Mutating a nanobody against a phage ferritin-like protein

The starting design is a 119-residue nanobody that lies against a mostly helical face of a ferritin-like diiron domain-containing protein from unclassified Caudoviricetes. Nothing was tested at the bench, so all structures and binding effects are a model's predictions.

Target sequence, possibly one domain of the protein: MTIIREYVDRIAEEIQDAKHYAEQYVEYKARGNINWANRYKEMAGDELKHATYLHDMASQQIEELGKVFQPTEEMREKWERSHKEYVEKAAWVRVMMGM

Starting nanobody: EVQLVESGGGLVQPGGSLRLSCAASGRTSSIAITGWFRQAPGQEREFVALISLSSGRTDYSDSAKGRFTISRDNAKNTVYLQMNSLKPEDTGVYFCAADLYVFYSELYWGQGTQVTVSS

Computed backbone of the complex, before any changes:
Amino acid sequence: MTIIREYVDRIAEEIQDAKHYAEQYVEYKARGNINWANRYKEMAGDELKHATYLHDMASQQIEELGKVFQPTEEMREKWERSHKEYVEKAAWVRVMMGM
Amino acid sequence: EVQLVESGGGLVQPGGSLRLSCAASGRTSSIAITGWFRQAPGQEREFVALISLSSGRTDYSDSAKGRFTISRDNAKNTVYLQMNSLKPEDTGVYFCAADLYVFYSELYWGQGTQVTVSS
């Protein structure tokens, strides 16, 4: 089953993009370039929204899969690690942007 | 609900040091990330540093790197900002902020502590 792997990889990509854009927001804001800073803040927010959608979709599909098959311990642990990493990184980005 | 209280601000000469504390109370086990911000008169708040309370990983603004160190004491629900080699440009009100282990929380903010770097 590759569905969990695909979601984990995509969520990680979106969150990393959000972090990169948040770093650019901080840099341009510190330089006084408010127009560019605001654009990066919007881009970071968009990537966070994408990651949230993917996380919600993955959670729903994992729950439905559990109705048909018992997940292996490996599958459960991989998803739990991905969930904790997503939550922490999203908080990291929100703090960085002062949101 | 979480409450944050900053302390440790004051007047210091250029080149000096200060250690700020951010004491958290309430549902402190829910805090994921704590950060420090500062605000100079007439300026917007700017990011200084953040720390993950679970992993201890940190990040810093360019202006803080090499001079400031953020750290945590989870047993005391306190996050610190050690500020060394202070410059007049570091003058401002320093705020701590926290985000929780939830998807859509707003940040919790302290009331701030004044740091003044002047000869």
């Amino acid at each position: 089953m590759t569905i969990i792997r695909e979601y984990v990889d995509r969520i990680a990509e979106e969150i990393q993009d959000a972090k990169h854009y948040a770093e650019q927001y901080v840099e341009y804001k510190a330089r006084g370039n408010i127009n560019w800073a605001n654009r990066y803040k919007e881009m970071a927010g968009d990537e966070l929204k994408h990651a949230t959608y993917l996380h919600d979709m993955a959670s729903q599909q994992i729950e439905e899969l559990g109705k048909v098959f018992q997940p292996t311990e490996e599958m459960r642990e991989k998803w739990e690690r991905s969930h904790k990493e997503y939550v922490e990184k999203a908080a990291w980005v929100r703090v960085m942007m002062g949101m | 609900e979480v409450q944050l209280v900053e302390s440790g601000g004051g007047l210091v000469q250029p080149g000096g040091s200060l250690r700020l504390s951010c004491a958290a109370s309430g549902r402190t086990s829910s805090i994921a990330i704590t950060g420090w911000f500062r605000q100079a008169p007439g300026q917007e708040r700017e990011f200084v540093a953040l720390i993950s309370l679970s992993s201890g990983r940190t990040d810093y603004s360019d202006s803080a790197k090499g001079r400031f160190t953020i750290s945590r004491d989870n047993a005391k629900n306190t996050v610190y900002l050690q500020m060394n080699s202070l410059k007049p440009e570091d003058t401002g009100v320093y705020f701590c902020a926290a985000d929780l282990y939830v998807f859509y929380s707003e940040l919790y903010w302290g009331q701030g502590t004044q740091v003044t770097v002047s000869s």

Numbering runs sequentially along each chain, not by an antibody scheme. The binder's Ile33 in CDR1 and Leu50 in CDR2 cover target Trp92 and Val95, while CDR2 serines hydrogen-bond to target Glu88. CDR3 reaches target Tyr86 and Arg94, and the framework meets target Val26, Lys29 and Gly98. Each round mutates the working design, the best nanobody so far, and is judged against it.

Q: Binder Phe103 in CDR3 packs against target His55 and Tyr86. What does p.Phe103Pro do?

A: It is predicted to stabilize the complex and enters the working design. Proline only grazes target Thr52 and Tyr86, but binder Asp99 now packs against target Arg94, and binder Ser105 gains a backbone hydrogen bond to that arginine. Proline may hold the loop in a shape that suits Arg94.

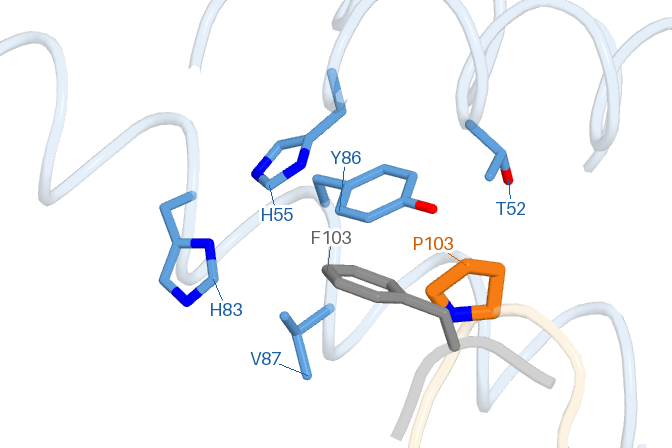
p.Phe103Pro near target His55 and Tyr86, with the old side chain gray, the new one orange and target residues blue. Here and below, any dashes link polar atoms that lie close in one sampled model; the text counts only contacts that most of the models share.

Q: In CDR2, binder Ser54 brushes target Glu88 and Ser55 hydrogen-bonds to it. How does p.Ser54Gly + p.Ser55Pro fare?

A: The pair is computed to be strongly unfavorable and is dropped. Glycine makes no steady contact and proline scarcely reaches Glu88, although binder Arg57 gains a salt bridge to it. Losing the hydroxyls or altering the turn could be responsible.

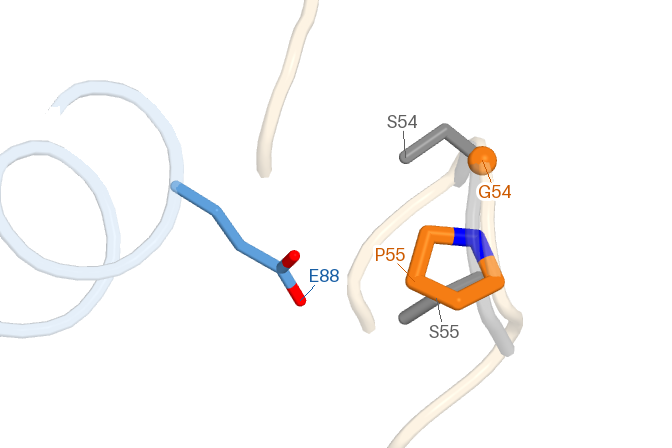
p.Ser54Gly + p.Ser55Pro beside target Glu88.

Q: Binder Ser52 in CDR2 also hydrogen-bonds to target Glu88, and Pro103 lightly touches target Thr52 and Tyr86. What follows from p.Ser52Thr + p.Pro103Leu?

A: A large destabilization is predicted, so neither is kept. The threonine packs against target Glu88 and Trp92 without the hydrogen bond, and the leucine against target Tyr86. Binder Ser105 loses its bond to target Arg94, and binder Leu50 and Asp59 leave target Met96. Both loops seem disturbed, and either mutation could be the cause.

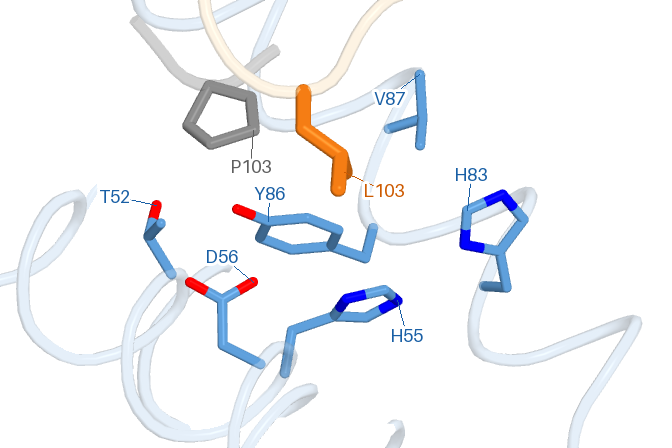
p.Pro103Leu near target Thr52, His55 and Tyr86.

Q: Binder Leu50 sits on target Trp92, Val95 and Met96. What happens with p.Leu50Trp?

A: It is computed to be highly unfavorable and is discarded. The model cannot place the nanobody reliably, perhaps because the indole is too large for this hydrophobic patch.

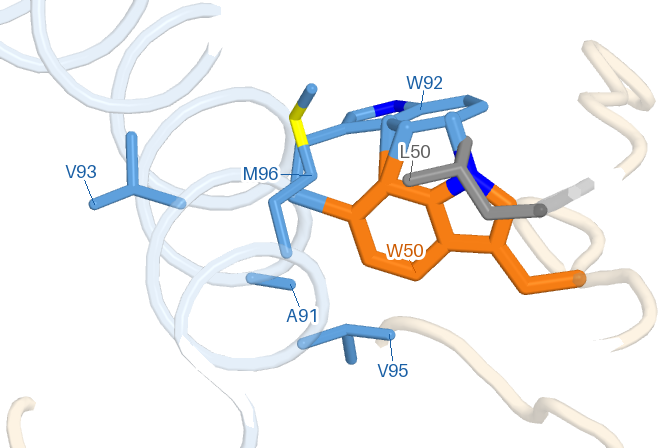
p.Leu50Trp with target Trp92, Val95 and Met96.

Q: With leucine on those same three target residues, what about p.Leu50Met?

A: Methionine is predicted to destabilize the complex, though less severely, and leucine stays. All three contacts survive, but binder Phe47 and Asp59 lose target Met96. Shape apparently matters here as well as hydrophobicity.

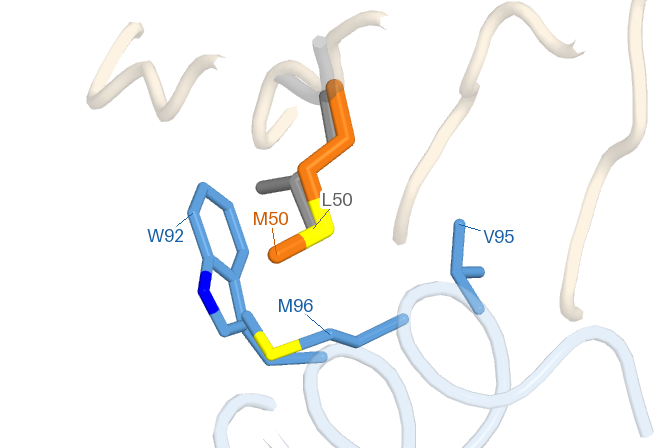
p.Leu50Met with target Trp92, Val95 and Met96.

Q: Binder Thr58 in CDR2 just grazes target Trp92. What is the effect of p.Thr58Val?

A: The computed effect is neutral, and the working design keeps threonine. Valine, similar in shape, makes the same marginal contact, suggesting that the hydroxyl contributes little.

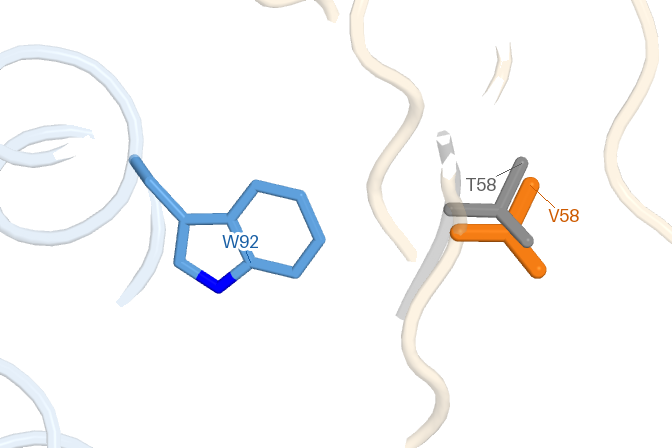
p.Thr58Val near target Trp92.

Q: In CDR3, binder Asp99 packs against target Ala91 and Arg94, forming a salt bridge with the latter, while Val102 skims target Val87. How does p.Asp99Tyr + p.Val102Thr do?

A: Together they are predicted to destabilize the complex greatly and are set aside. No dependable binding arrangement emerges. Tyrosine may crowd the helix, but this round cannot separate the mutations.

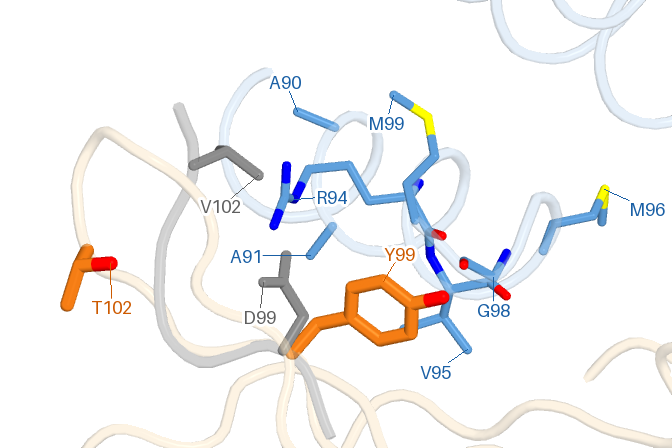
p.Asp99Tyr + p.Val102Thr, overlaid on the earlier pose, near target Ala91 and Arg94.

Q: Binder Leu50 still covers target Trp92, Val95 and Met96, Asp99 meets target Ala91 and Arg94, and Val102 skims target Val87. What comes of p.Leu50Val + p.Asp99Val + p.Val102His?

A: The combination is computed to be unfavorable and is not retained. Binder Val50 misses target Met96, as does binder Asp59. Binder Val99 packs against target Ala91 and Val95 instead of Arg94, and the histidine makes only glancing contacts. Binder Pro103 gains packing on target Tyr86 and replaces Ser105 in bonding to target Arg94. The valines may be too short, though neither is tested alone.

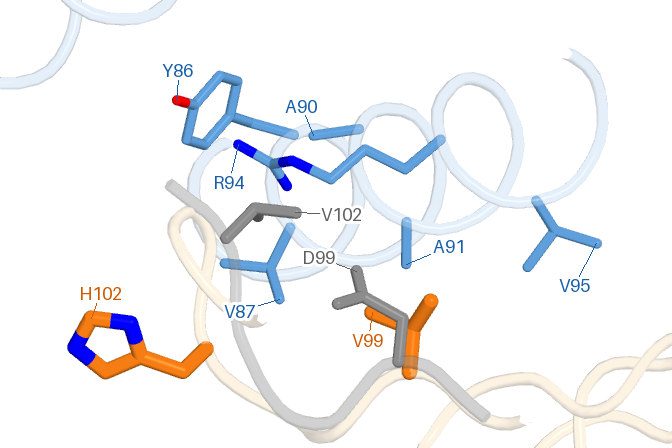
p.Asp99Val + p.Val102His near target Val87, Ala91 and Arg94.

Q: Binder Ser52 hydrogen-bonds to target Glu88, and Tyr104 in CDR3 rests on target Thr52. What does p.Ser52Tyr + p.Tyr104Val do?

A: The prediction is sharply unfavorable, and both are dropped. The nanobody's placement becomes uncertain. Crowding at binder position 52 and lost packing at 104 are both plausible causes.

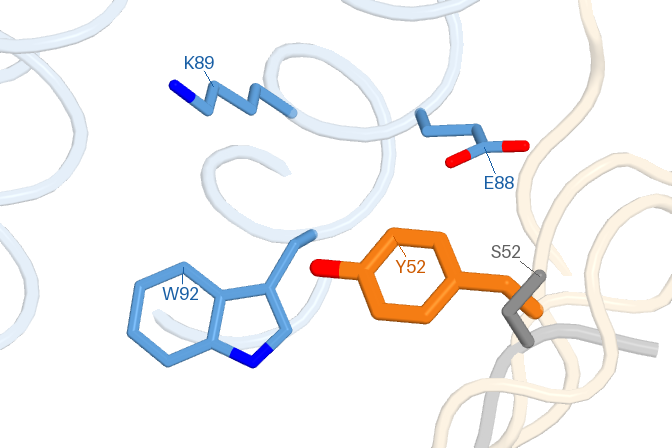
p.Ser52Tyr near target Glu88 and Trp92.

Q: Binder Gly35 in CDR1 makes faint contact with target Val95. How does p.Gly35Leu turn out?

A: It is predicted to destabilize the complex severely, so glycine remains. The model finds no convincing fit, which suggests little room for a large side chain facing Val95.

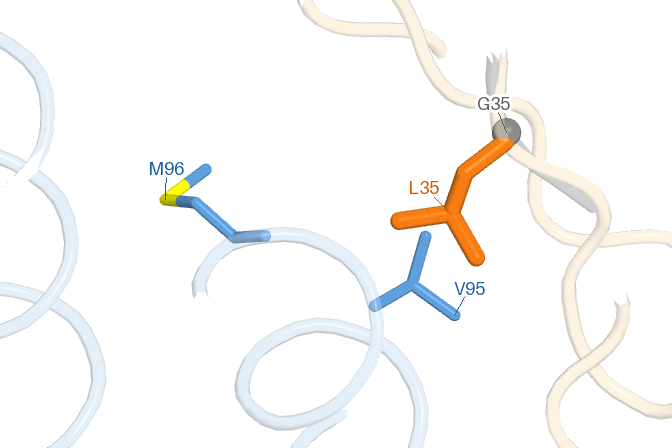
p.Gly35Leu, overlaid on the earlier pose, near target Val95 and Met96.

Q: Binder Leu107 in CDR3 nestles against target Arg94, Val95, Gly98 and Met99. What about p.Leu107Trp?

A: Tryptophan is computed to be very unfavorable and is rejected. No trustworthy complex results, possibly because the rigid ring cannot fit around the end of the target helix as leucine does.

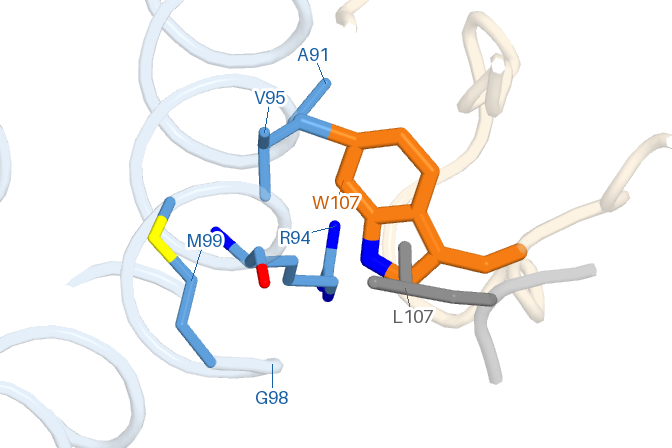
p.Leu107Trp with target Arg94, Val95, Gly98 and Met99.

Q: Binder Val102 has only its light contact with target Val87. What does p.Val102Thr do alone?

A: Predicted stability is essentially unchanged, and valine stays. Threonine brushes target Arg94 instead. This tolerance points to tyrosine at binder position 99 as the likely problem in the earlier pairing.

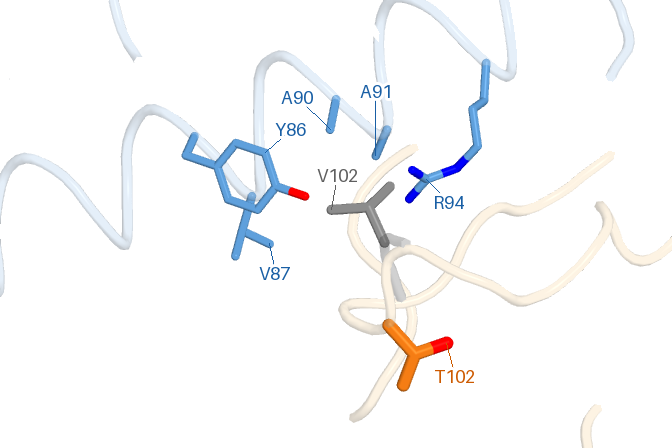
p.Val102Thr near target Val87 and Arg94.

Q: Binder Ile33 packs against target Ala91, Trp92 and Val95, while Ser54 brushes target Glu88. What follows from p.Ile33Val + p.Ser54Tyr?

A: This pair is computed to be favorable and joins the working design. Valine keeps all three contacts, tyrosine packs against Glu88, and binder Ser52 gains contact with target Trp92. The ring may add useful buried surface, or the smaller valine may allow closer seating.

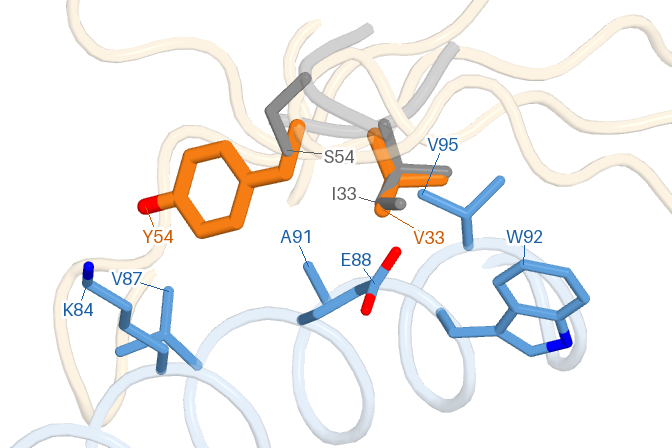
p.Ile33Val + p.Ser54Tyr with target Glu88, Ala91, Trp92 and Val95.

Q: Binder Tyr54 now lies on target Glu88, Arg57 in CDR2 on target Trp92, and Ser105 only grazes target Arg94. How does p.Tyr54Trp + p.Arg57Ser + p.Ser105Gly fare?

A: The three are predicted to stabilize the complex and are carried forward. Tryptophan spans target Lys84, Val87 and Glu88, serine still contacts Trp92, and glycine makes a backbone hydrogen bond to Arg94. Binder Tyr101 gains target His83, while binder Tyr104 loses a hydrogen bond to target Asp56. Broader ring coverage and an adjusted CDR3 backbone could both contribute.

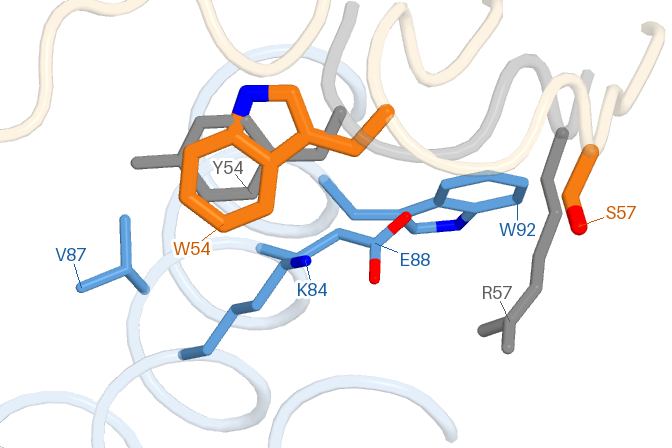
p.Tyr54Trp + p.Arg57Ser with target Lys84, Val87, Glu88 and Trp92.

Q: Binder Thr34 in CDR1 skims target Val95, Ser55 hydrogen-bonds to target Glu88, and Asp99 pairs with target Arg94. What happens with p.Thr34Arg + p.Ser55His + p.Asp99Tyr?

A: Heavy destabilization is predicted, and the working design is unchanged. The model settles on no reliable arrangement. Tyrosine at 99 is again suspect, but all three mutations add bulk.

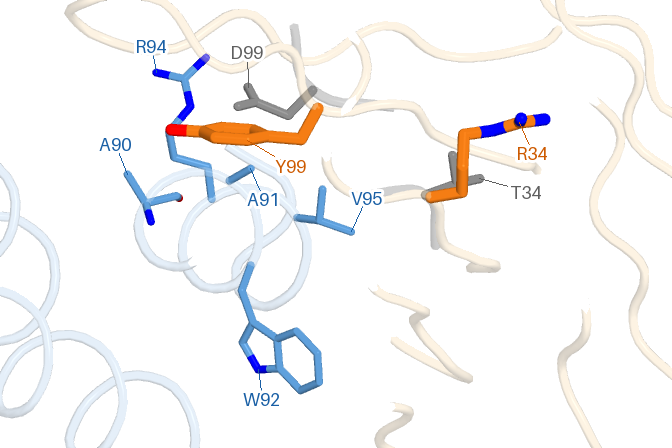
p.Asp99Tyr + p.Thr34Arg, overlaid on the earlier pose, near target Ala91, Arg94 and Val95.

Q: Binder Ala32 in CDR1 hardly reaches target Ala91, and Asp99 packs against it while salt-bridging target Arg94. What does p.Ala32Pro + p.Asp99Asn do?

A: The computed effect is favorable, and both are kept. Proline packs against Ala91 and may stiffen CDR1. Asparagine retains both packing contacts without the salt bridge, so that charge pair appears dispensable.

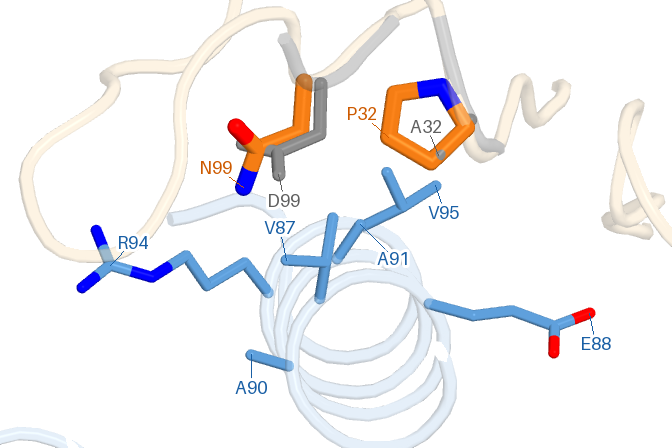
p.Ala32Pro + p.Asp99Asn near target Ala91 and Arg94.

Q: Binder Asn99 packs against target Ala91 and Arg94. What about p.Asn99Ile?

A: Isoleucine is predicted to stabilize the complex and is adopted. It has the same partners, though binder Leu107 loses target Val95. A medium-sized hydrophobic group probably suits the alanine's methyl and the arginine's aliphatic stem, which valine did not pack against in its round.

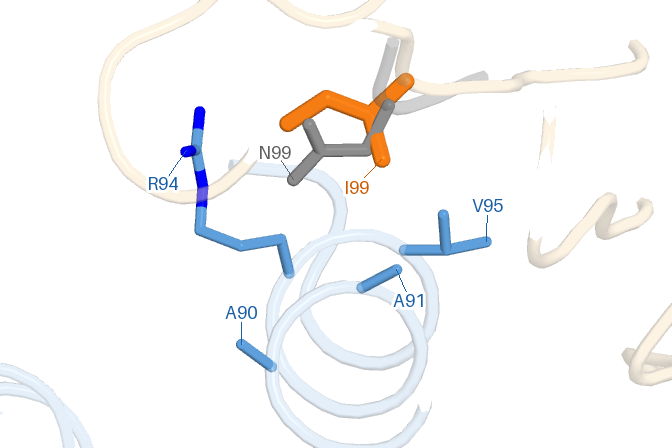
p.Asn99Ile with target Ala91 and Arg94.

The best design overall has a confidently modelled interface and is computed to be far more favorable than the start. It carries p.Ala32Pro + p.Ile33Val + p.Ser54Trp + p.Arg57Ser + p.Asp99Ile + p.Phe103Pro + p.Ser105Gly.

Final nanobody: EVQLVESGGGLVQPGGSLRLSCAASGRTSSIPVTGWFRQAPGQEREFVALISLWSGSTDYSDSAKGRFTISRDNAKNTVYLQMNSLKPEDTGVYFCAAILYVPYGELYWGQGTQVTVSS

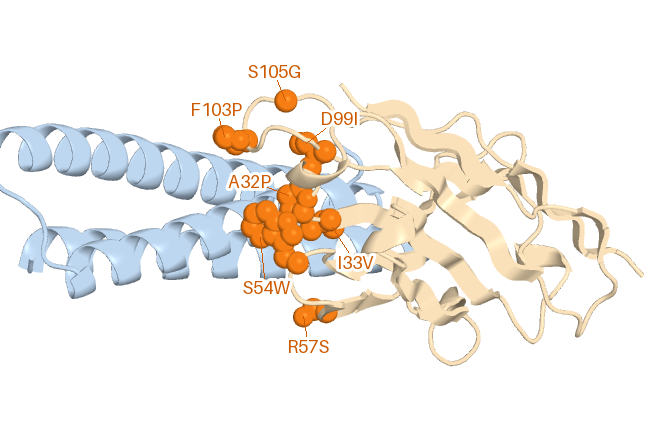
The whole final complex, with the target pale blue, the binder pale orange and side chains that differ from the start as orange spheres.

The predictions favor close hydrophobic packing on target Ala91, Trp92, Arg94, Val95 and Met96. On the binder, that means leucine at 50 and 107, isoleucine at 99 and glycine at 35, with Pro32 and Val33 each adopted alongside another mutation. The favored designs keep binder Ser52 and Ser55 hydrogen-bonded to target Glu88, with an aromatic ring at 54 lying across the helix. They also use binder Pro103 and Gly105, whose backbones bond to target Arg94, without needing a salt bridge there. Binder positions 58 and 102 tolerate a swap between threonine and valine. The predictions argue against bulky replacements at binder positions 35, 50, 107 and probably 99, and, less certainly, against replacing the two serines that hold target Glu88.